# Interface mutations in a minibinder against a PTS EIIA component

The target is the ascorbate-specific PTS system EIIA component from Bacilli.

Target sequence: MLKQYLSEDTMQHKTSVDNWEEAITVAARPLLNKGVIDESYVEAMIDSVEKNGPYIVLKDYFALPHAQAGAGVNEVGMSLLTLEESVDLKGNEVKVFLVLAAVDASAHLDALSEVSQLLMDDEKYEVVLQGDLEKIRQLIEEGNE

Starting minibinder: MPVEEMSKEELEERISELYKEIKEAAKKNDKGKALELLQQMVPVLQQLDDPDSFDLLHEVVKILVKMPN

Predicted starting complex, target first:
Amino acid sequence: MLKQYLSEDTMQHKTSVDNWEEAITVAARPLLNKGVIDESYVEAMIDSVEKNGPYIVLKDYFALPHAQAGAGVNEVGMSLLTLEESVDLKGNEVKVFLVLAAVDASAHLDALSEVSQLLMDDEKYEVVLQGDLEKIRQLIEEGNE
Amino acid sequence: MPVEEMSKEELEERISELYKEIKEAAKKNDKGKALELLQQMVPVLQQLDDPDSFDLLHEVVKILVKMPN
Repeated sequence: MLKQYLSEDTMQHKTSVDNWEEAITVAARPLLNKGVIDESYVEAMIDSVEKNGPYIVLKDYFALPHAQAGAGVNEVGMSLLTLEESVDLKGNEVKVFLVLAAVDASAHLDALSEVSQLLMDDEKYEVVLQGDLEKIRQLIEEGNE
Repeated sequence: MPVEEMSKEELEERISELYKEIKEAAKKNDKGKALELLQQMVPVLQQLDDPDSFDLLHEVVKILVKMPN
């Protein structure tokens, strides 16, 4: 999934953003522009964090923004935003936002499994946190699959 | 037994067994075993097709990614 859905046009690196809501919005923008998701999905991701707290923070500095599968999602997609300066997300510092758009629950489970493999490998996790998009793309292509 | 042949009760029992084994692997800091068990759990959750499956897997993943080096 990561290799299939993360490419140069869905990966971004920035110095900073104003807040976590903007981080999610900026991270999701490539998917919005490609018609993978509707604006309602961006709103749903933000609303879910507001209602449920920082549950999308999977590991220090790393969040997996997502909402209900199929609602405002037209195809499976992923996008990545890395930041040099972390933002506060409900008491958690976050530098990496990996947006997940899934059309059904099965795709959600596959995506979560693949992301966990990446995060369990301390070397790969550190590469992702450093935010060098070319190194991250190489890491994904080498088959942290 | 192929996952497609399992009843709902058998799927739920298998998930419970896998969850227990994952917690045991995490206590031993055995990342390889924990990952193997996670990969076995995914297709069982997909076959069960329960709306709570993502939340369960999410909790499992949070346990695993916090395992020390």

All structures and effects on binding described here are computed predictions, and none has been measured.

## Helix 2 and neighbouring helix 3 positions

The first mutant carries K31I, in binder helix 2. In the starting design, which serves as the parent, K31 forms a salt bridge with target D122 and a hydrogen bond to the backbone of target M120. The mutant ranks worse and is set aside. I31 only grazes M120, although binder N69 picks up a hydrogen bond to that backbone. The missing charge pair is a likely cause, since isoleucine offers nothing to a carboxylate.

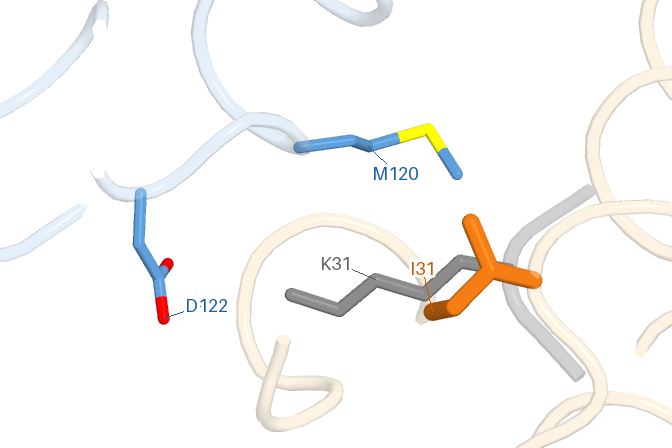
K31I beside target M120 and D122, with the old side chain in gray, the new one in orange and target residues in blue. Throughout, dashed lines are the polar contacts of just the one model drawn; the text counts only contacts that most of the models share.

Q39N shortens a helix 2 glutamine that has only marginal contact with target Q117. Predicted affinity is essentially unchanged, and the parent stays. N39 hydrogen-bonds to Q117 and binder H58 gains contact with target Y55, while binder L35 parts from target M120. These shifts may offset one another.

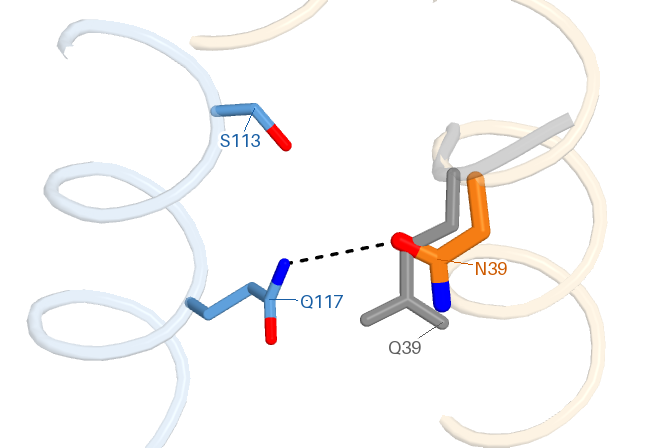
Q39N with target S113 and Q117.

The next mutant combines Q46Y in helix 2 with V65W in helix 3. Binder Q46 hydrogen-bonds to target D110 and to the side chain and backbone of S106, and lies against S106 and L109. Binder V65 contacts target K59 and L119, with a hydrogen bond from its backbone to K59. The pair scores far below the parent and is dropped. No reliable bound arrangement emerges. Either large ring could crowd the interface, but their effects cannot be separated.

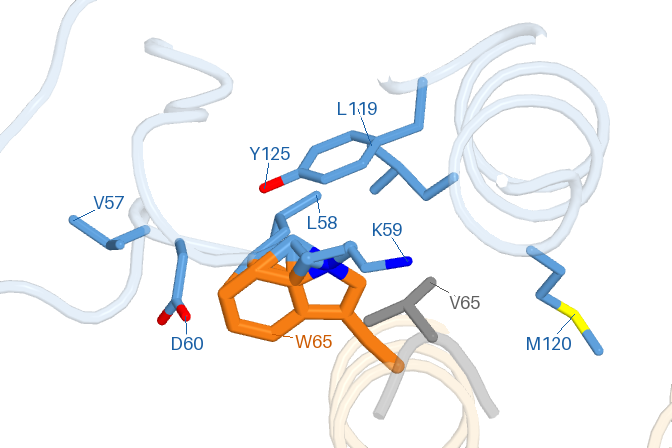
V65W among target residues including L58, K59, L119 and M120.

Q39L and H58E replace the glutamine near target Q117 and a helix 3 histidine that rests on target L58 and hydrogen-bonds to the backbone of target Y55. Predicted affinity falls, so neither is kept. L39 skims target S113 and Q117, and E58 retains only the L58 contact. Binder K62 takes over the Y55 bond and also meets L58. Farther away, binder K31 loses its salt bridge and binder V42 leaves target L109. A carboxylate may be a poor neighbour for L58, though either mutation could be responsible.

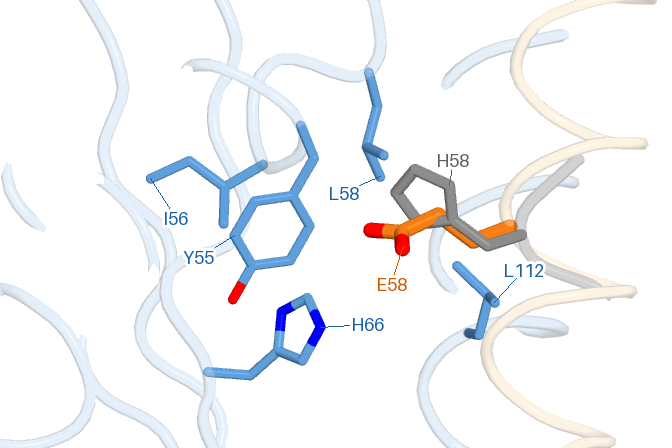
H58E with target Y55, I56, L58, H66 and L112.

V42I adds one carbon to a helix 2 valine that sits against target L109. The result is a predicted loss, and valine is retained. I42 meets target S113 instead of L109, and binder H58 gains contact with target Y55. Exchanging a nonpolar partner for a polar one plausibly makes for poorer packing.

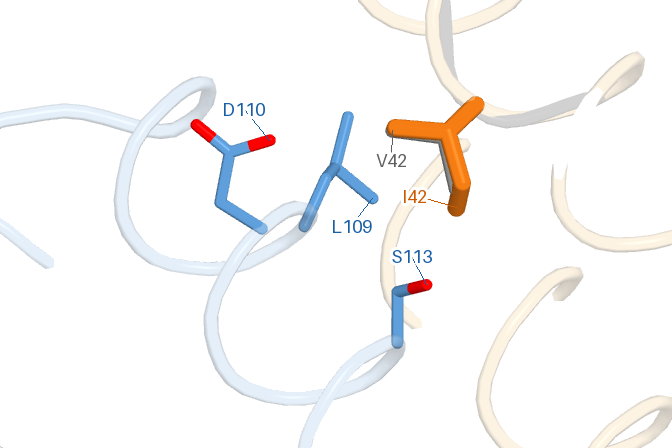
V42I beside target L109, D110 and S113.

V42A trims the same valine beside L109, while V61F enlarges a helix 3 valine that touches target L112 and S116. This mutant ranks far worse and is discarded. Its position on the target is uncertain, so contacts cannot explain the result. A cavity left by alanine and a clash from phenylalanine are both possible.

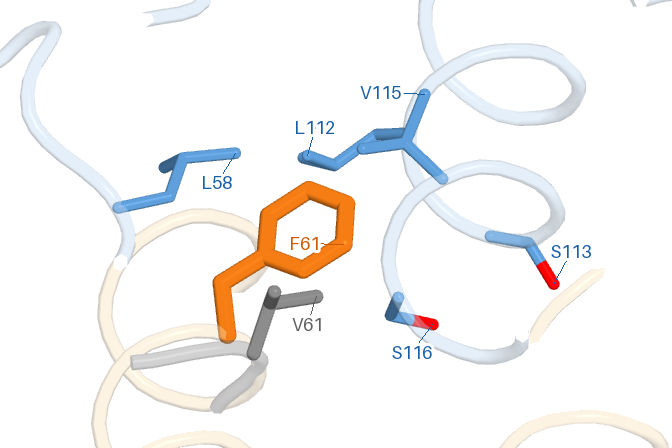
V61F, laid onto the parent's pose, with target L58, L112, S113, V115 and S116.

Q39M, at the edge of target Q117, is paired with L64Y, which replaces a helix 3 leucine resting on target M120. Predicted affinity falls sharply, leaving the parent in place. The mutant cannot be placed on the target with confidence. Tyrosine may be too bulky or polar beside M120, but a contribution from M39 is not excluded.

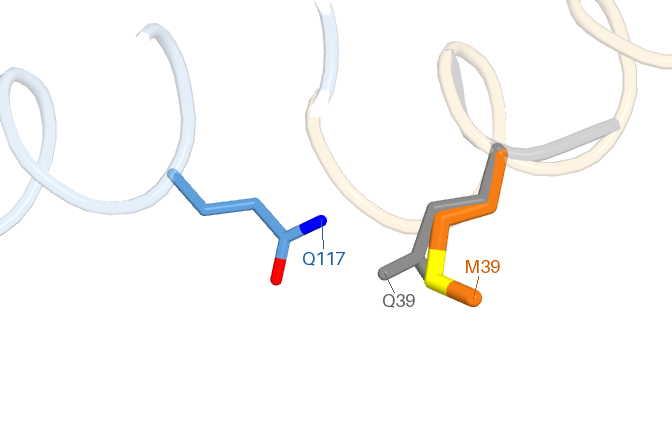
Q39M, superimposed on the parent's pose, near target Q117.

L35F and L45H alter two helix 2 leucines: L35 lies against target Q117 and M120, and L45 against target L109. A large predicted loss follows, and both are dropped. The modelled complex is too uncertain to assign contacts. Rigid rings may fit poorly where leucine sat, and histidine is also more polar, but neither mutation is tested alone.

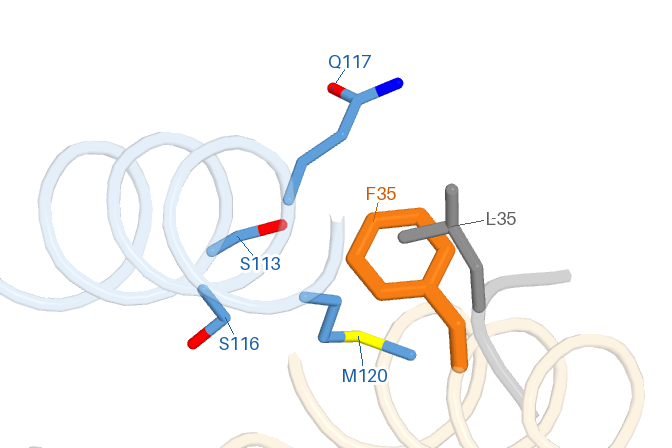
L35F with target S113, S116, Q117 and M120.

L35K changes the leucine on target Q117 and M120, and L38M changes one a helical turn away that only brushes target S113 and S116. The mutant scores above the parent and replaces it, carrying both mutations forward. K35 still lies against Q117 and M120, presumably through its aliphatic stem, and M38 now makes full contact with S113 and S116. The reach and flexibility of methionine may close a gap, although the gain can be assigned only to the pair.

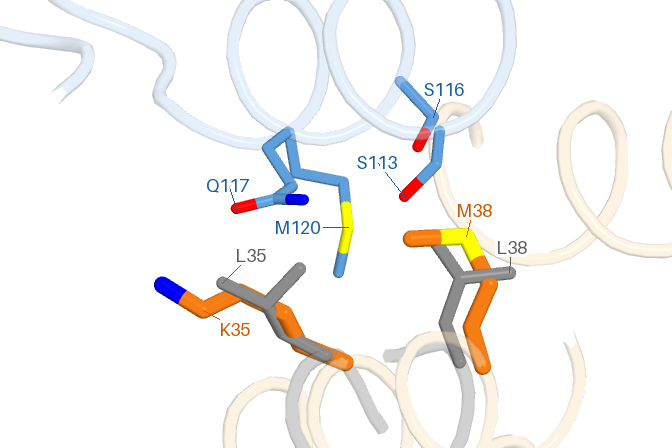
L35K and L38M facing target S113, S116, Q117 and M120.

## The patch around target L109

Q46K puts a positive charge where binder glutamine hydrogen-bonds to target S106 and D110 and touches L109. The mutant ranks level with the parent, which keeps Q46. K46 lies against S106, L109 and D110 and forms a salt bridge with D110. That charge pair appears to compensate for the lost hydrogen bonds without surpassing them.

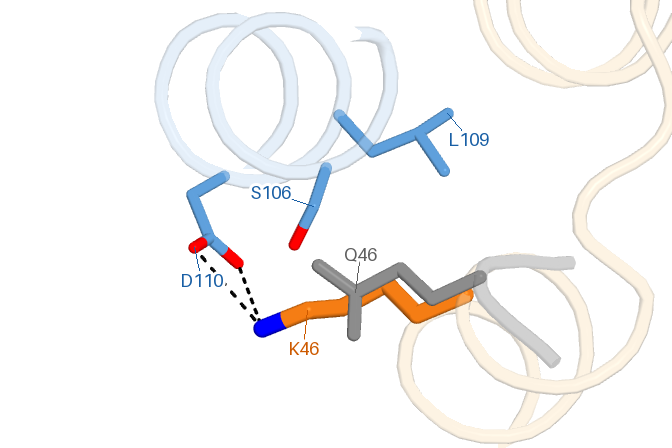
Q46K with target S106, L109 and D110.

S53Y places an aromatic ring on helix 3, where serine sits against target L109. It scores below the parent and is not adopted. Despite its size, Y53 makes only glancing contact with L109. The space probably suits a small side chain, leaving the ring unable to settle against the leucine.

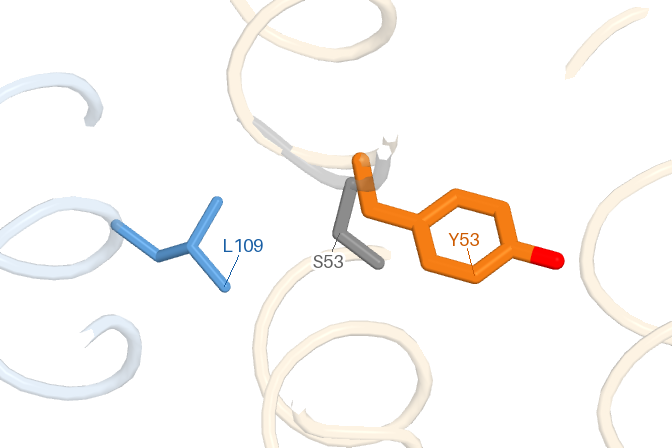
S53Y beside target L109.

## The surface near target K59 and L119, and the periphery

M38Y and V65L are introduced together. Binder M38 contacts target S113 and S116, while binder V65 contacts target K59 and L119 and bonds to K59 through its backbone. The mutant ranks far worse, and the parent stands. Y38 hydrogen-bonds to S116 and reaches target M120, L65 touches target L58, K59, L119 and M120, and binder F54 gains target L100. However, the bond to K59 disappears, binder K31 loses its bond to M120, and binder K35 leaves Q117 and M120. The added bulk seems to create contacts at the expense of more useful ones, with each mutation's share unresolved.

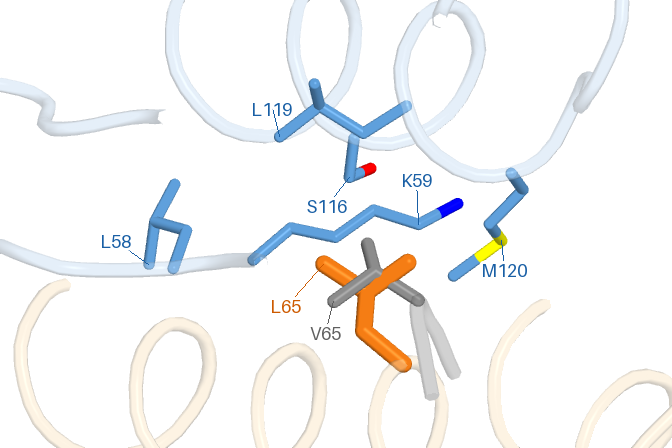
V65L with target L58, K59, S116, L119 and M120.

V65Q changes only the valine against target K59 and L119. Predicted affinity falls steeply, and V65 stays. Q65 still touches L119, but both the packing and the hydrogen bond with K59 are gone, as is the bond from binder K31 to the M120 backbone. Together with the tryptophan and leucine mutants, this suggests that the site needs a side chain that is compact as well as nonpolar.

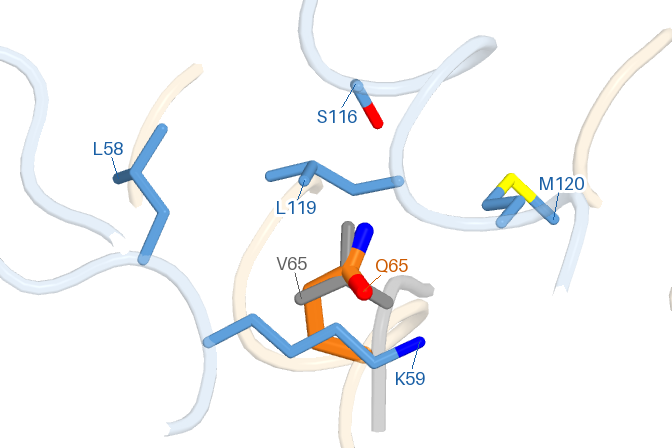
V65Q amid target L58, K59, S116, L119 and M120.

S7T, in a binder loop, accompanies D52K, in helix 3. Neither original residue contacts the target consistently. The mutant scores about the same as the parent and is not carried forward. T7 and K52 also lack stable contacts, which probably explains why even a charge reversal has little predicted effect.

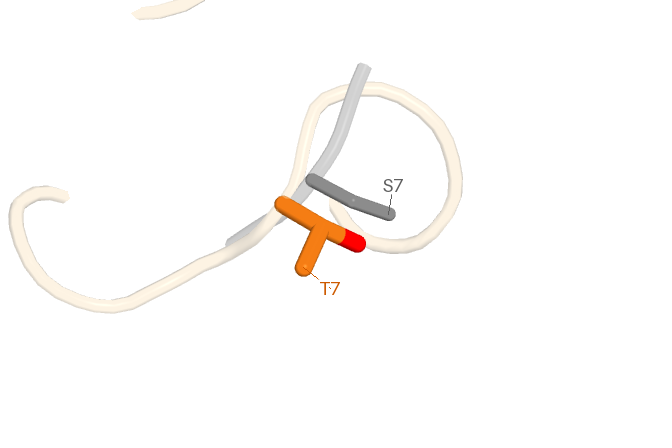
S7T, with no target residue near enough to be drawn.

## The region around target H66 and L112, and the interface margin

H58W enlarges the helix 3 histidine, which in the current parent lies against target Y55 and L58 and hydrogen-bonds to the Y55 backbone. Predicted affinity rises, and this mutant becomes the parent. W58 gives up the hydrogen bond but spreads across target Y55, I56, L58, L64, H66 and L112, while binder V61 also reaches target L58. The indole ring likely fills a broad, mostly nonpolar site that histidine only partly covers. This reading also fits the predicted loss in the mutant with glutamate here.

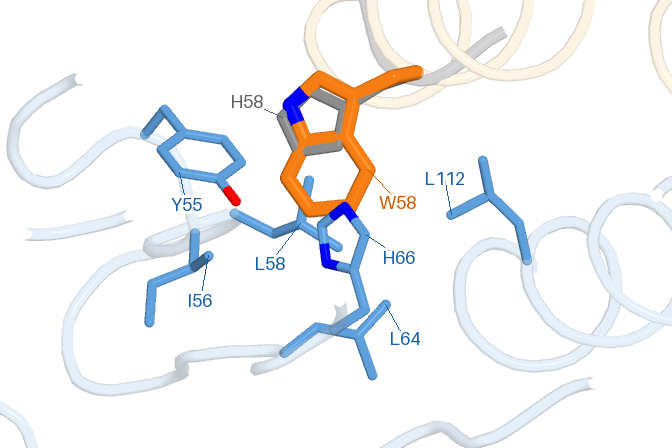
H58W with target Y55, I56, L58, L64, H66 and L112.

F54N replaces a helix 3 ring that contacts target H66, H108 and L112 with a small amide. The mutant ranks worse, so F54 is retained. N54 touches and hydrogen-bonds to H108 but no longer reaches H66 or L112; elsewhere, binder V65 gains target S116. The new hydrogen bond apparently does not repay the loss of aromatic packing.

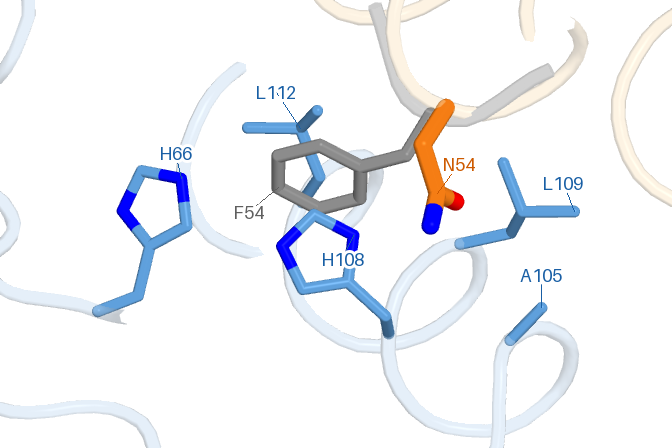
F54N near target H66, A105, H108, L109 and L112.

V61I and K66M both lie in helix 3, where V61 contacts target L58, L112 and S116 and K66 just reaches target L58. The outcome is a predicted loss, and neither is kept. I61 has the same partners as valine, and M66 has no persistent contact. On helix 2, binder M38 loses target S116 and Q117, and binder Q39 loses its packing on Q117. Isoleucine may nudge that helix away from the target, though K66M could also contribute.

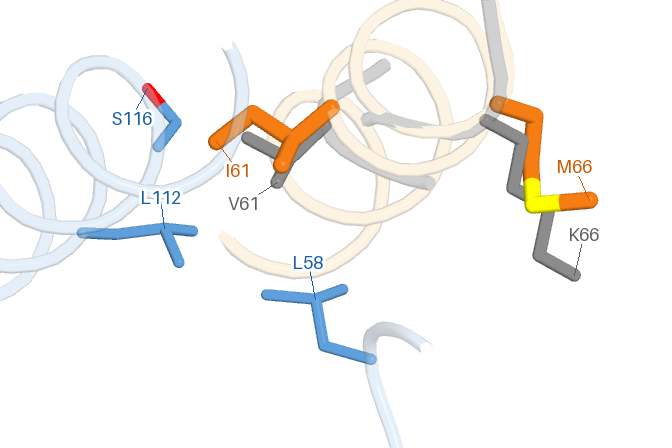
V61I and K66M with target L58, L112 and S116.

Q40E adds a negative charge at a helix 2 position with no regular target contact. Predicted affinity holds about steady, and the parent is unchanged. E40 likewise finds no lasting partner, a likely reason for the neutral result, although binder F54 gains contact with target L109.

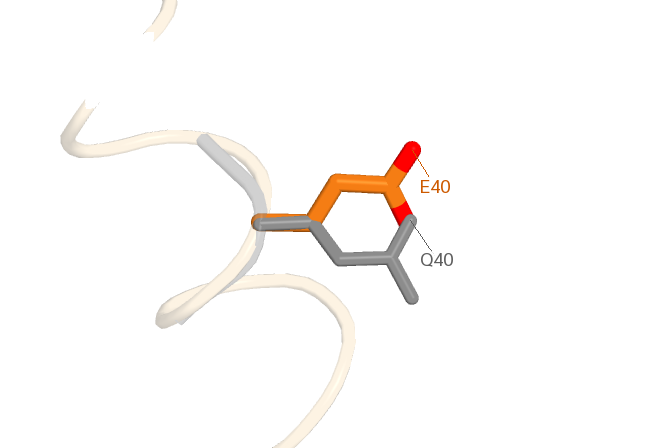
Q40E, with no target residue within drawing range.

## The complete interface

The best design carries L35K, L38M and H58W. It ranks far better than the starting design, and its interface is predicted with confidence.

Final minibinder: MPVEEMSKEELEERISELYKEIKEAAKKNDKGKAKELMQQMVPVLQQLDDPDSFDLLWEVVKILVKMPN

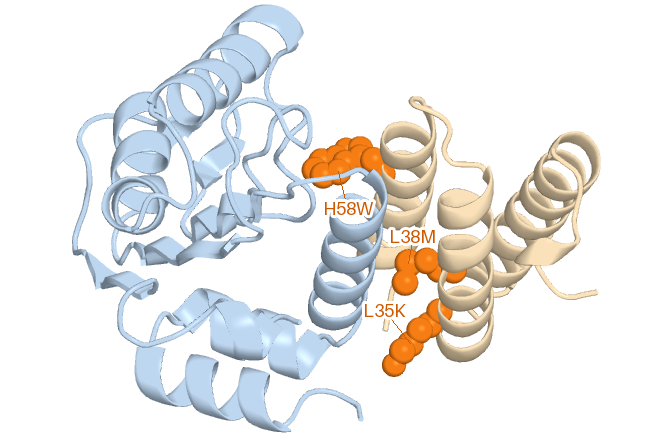
The final complex, with the target in pale blue, the binder in pale orange and the side chains that differ from the start as orange spheres.

On helix 3, the predictions favor aromatic residues at binder positions 54 and 58: phenylalanine against target H66, H108 and L112, and tryptophan across the adjoining surface around target Y55, I56 and L58. At both positions, broad packing ranks better than a smaller side chain with a hydrogen bond. Binder L45, L57 and L64 add aliphatic contacts with target L109, L112 and M120.

On helix 2, they favor long, flexible side chains. Binder K31 supplies a positive charge for target D122, which binder N69 also hydrogen-bonds. K35 and M38, favored as a pair, lie along the target helix from S113 to M120. Position 39 accepts either amide beside target Q117, and position 46 accepts glutamine or lysine beside target S106 and D110.

The predictions also favor keeping valine at binder positions 42, 61 and 65 and serine at 53. Extra bulk at these sites is best avoided, as is a longer polar residue at 65 or removal of the charge at 31. Mutants with new rings at 35, 38, 45, 46, 61 or 64 all rank far worse, though each carries two mutations. Among the positions tested, only 58 gives a predicted gain with a larger ring.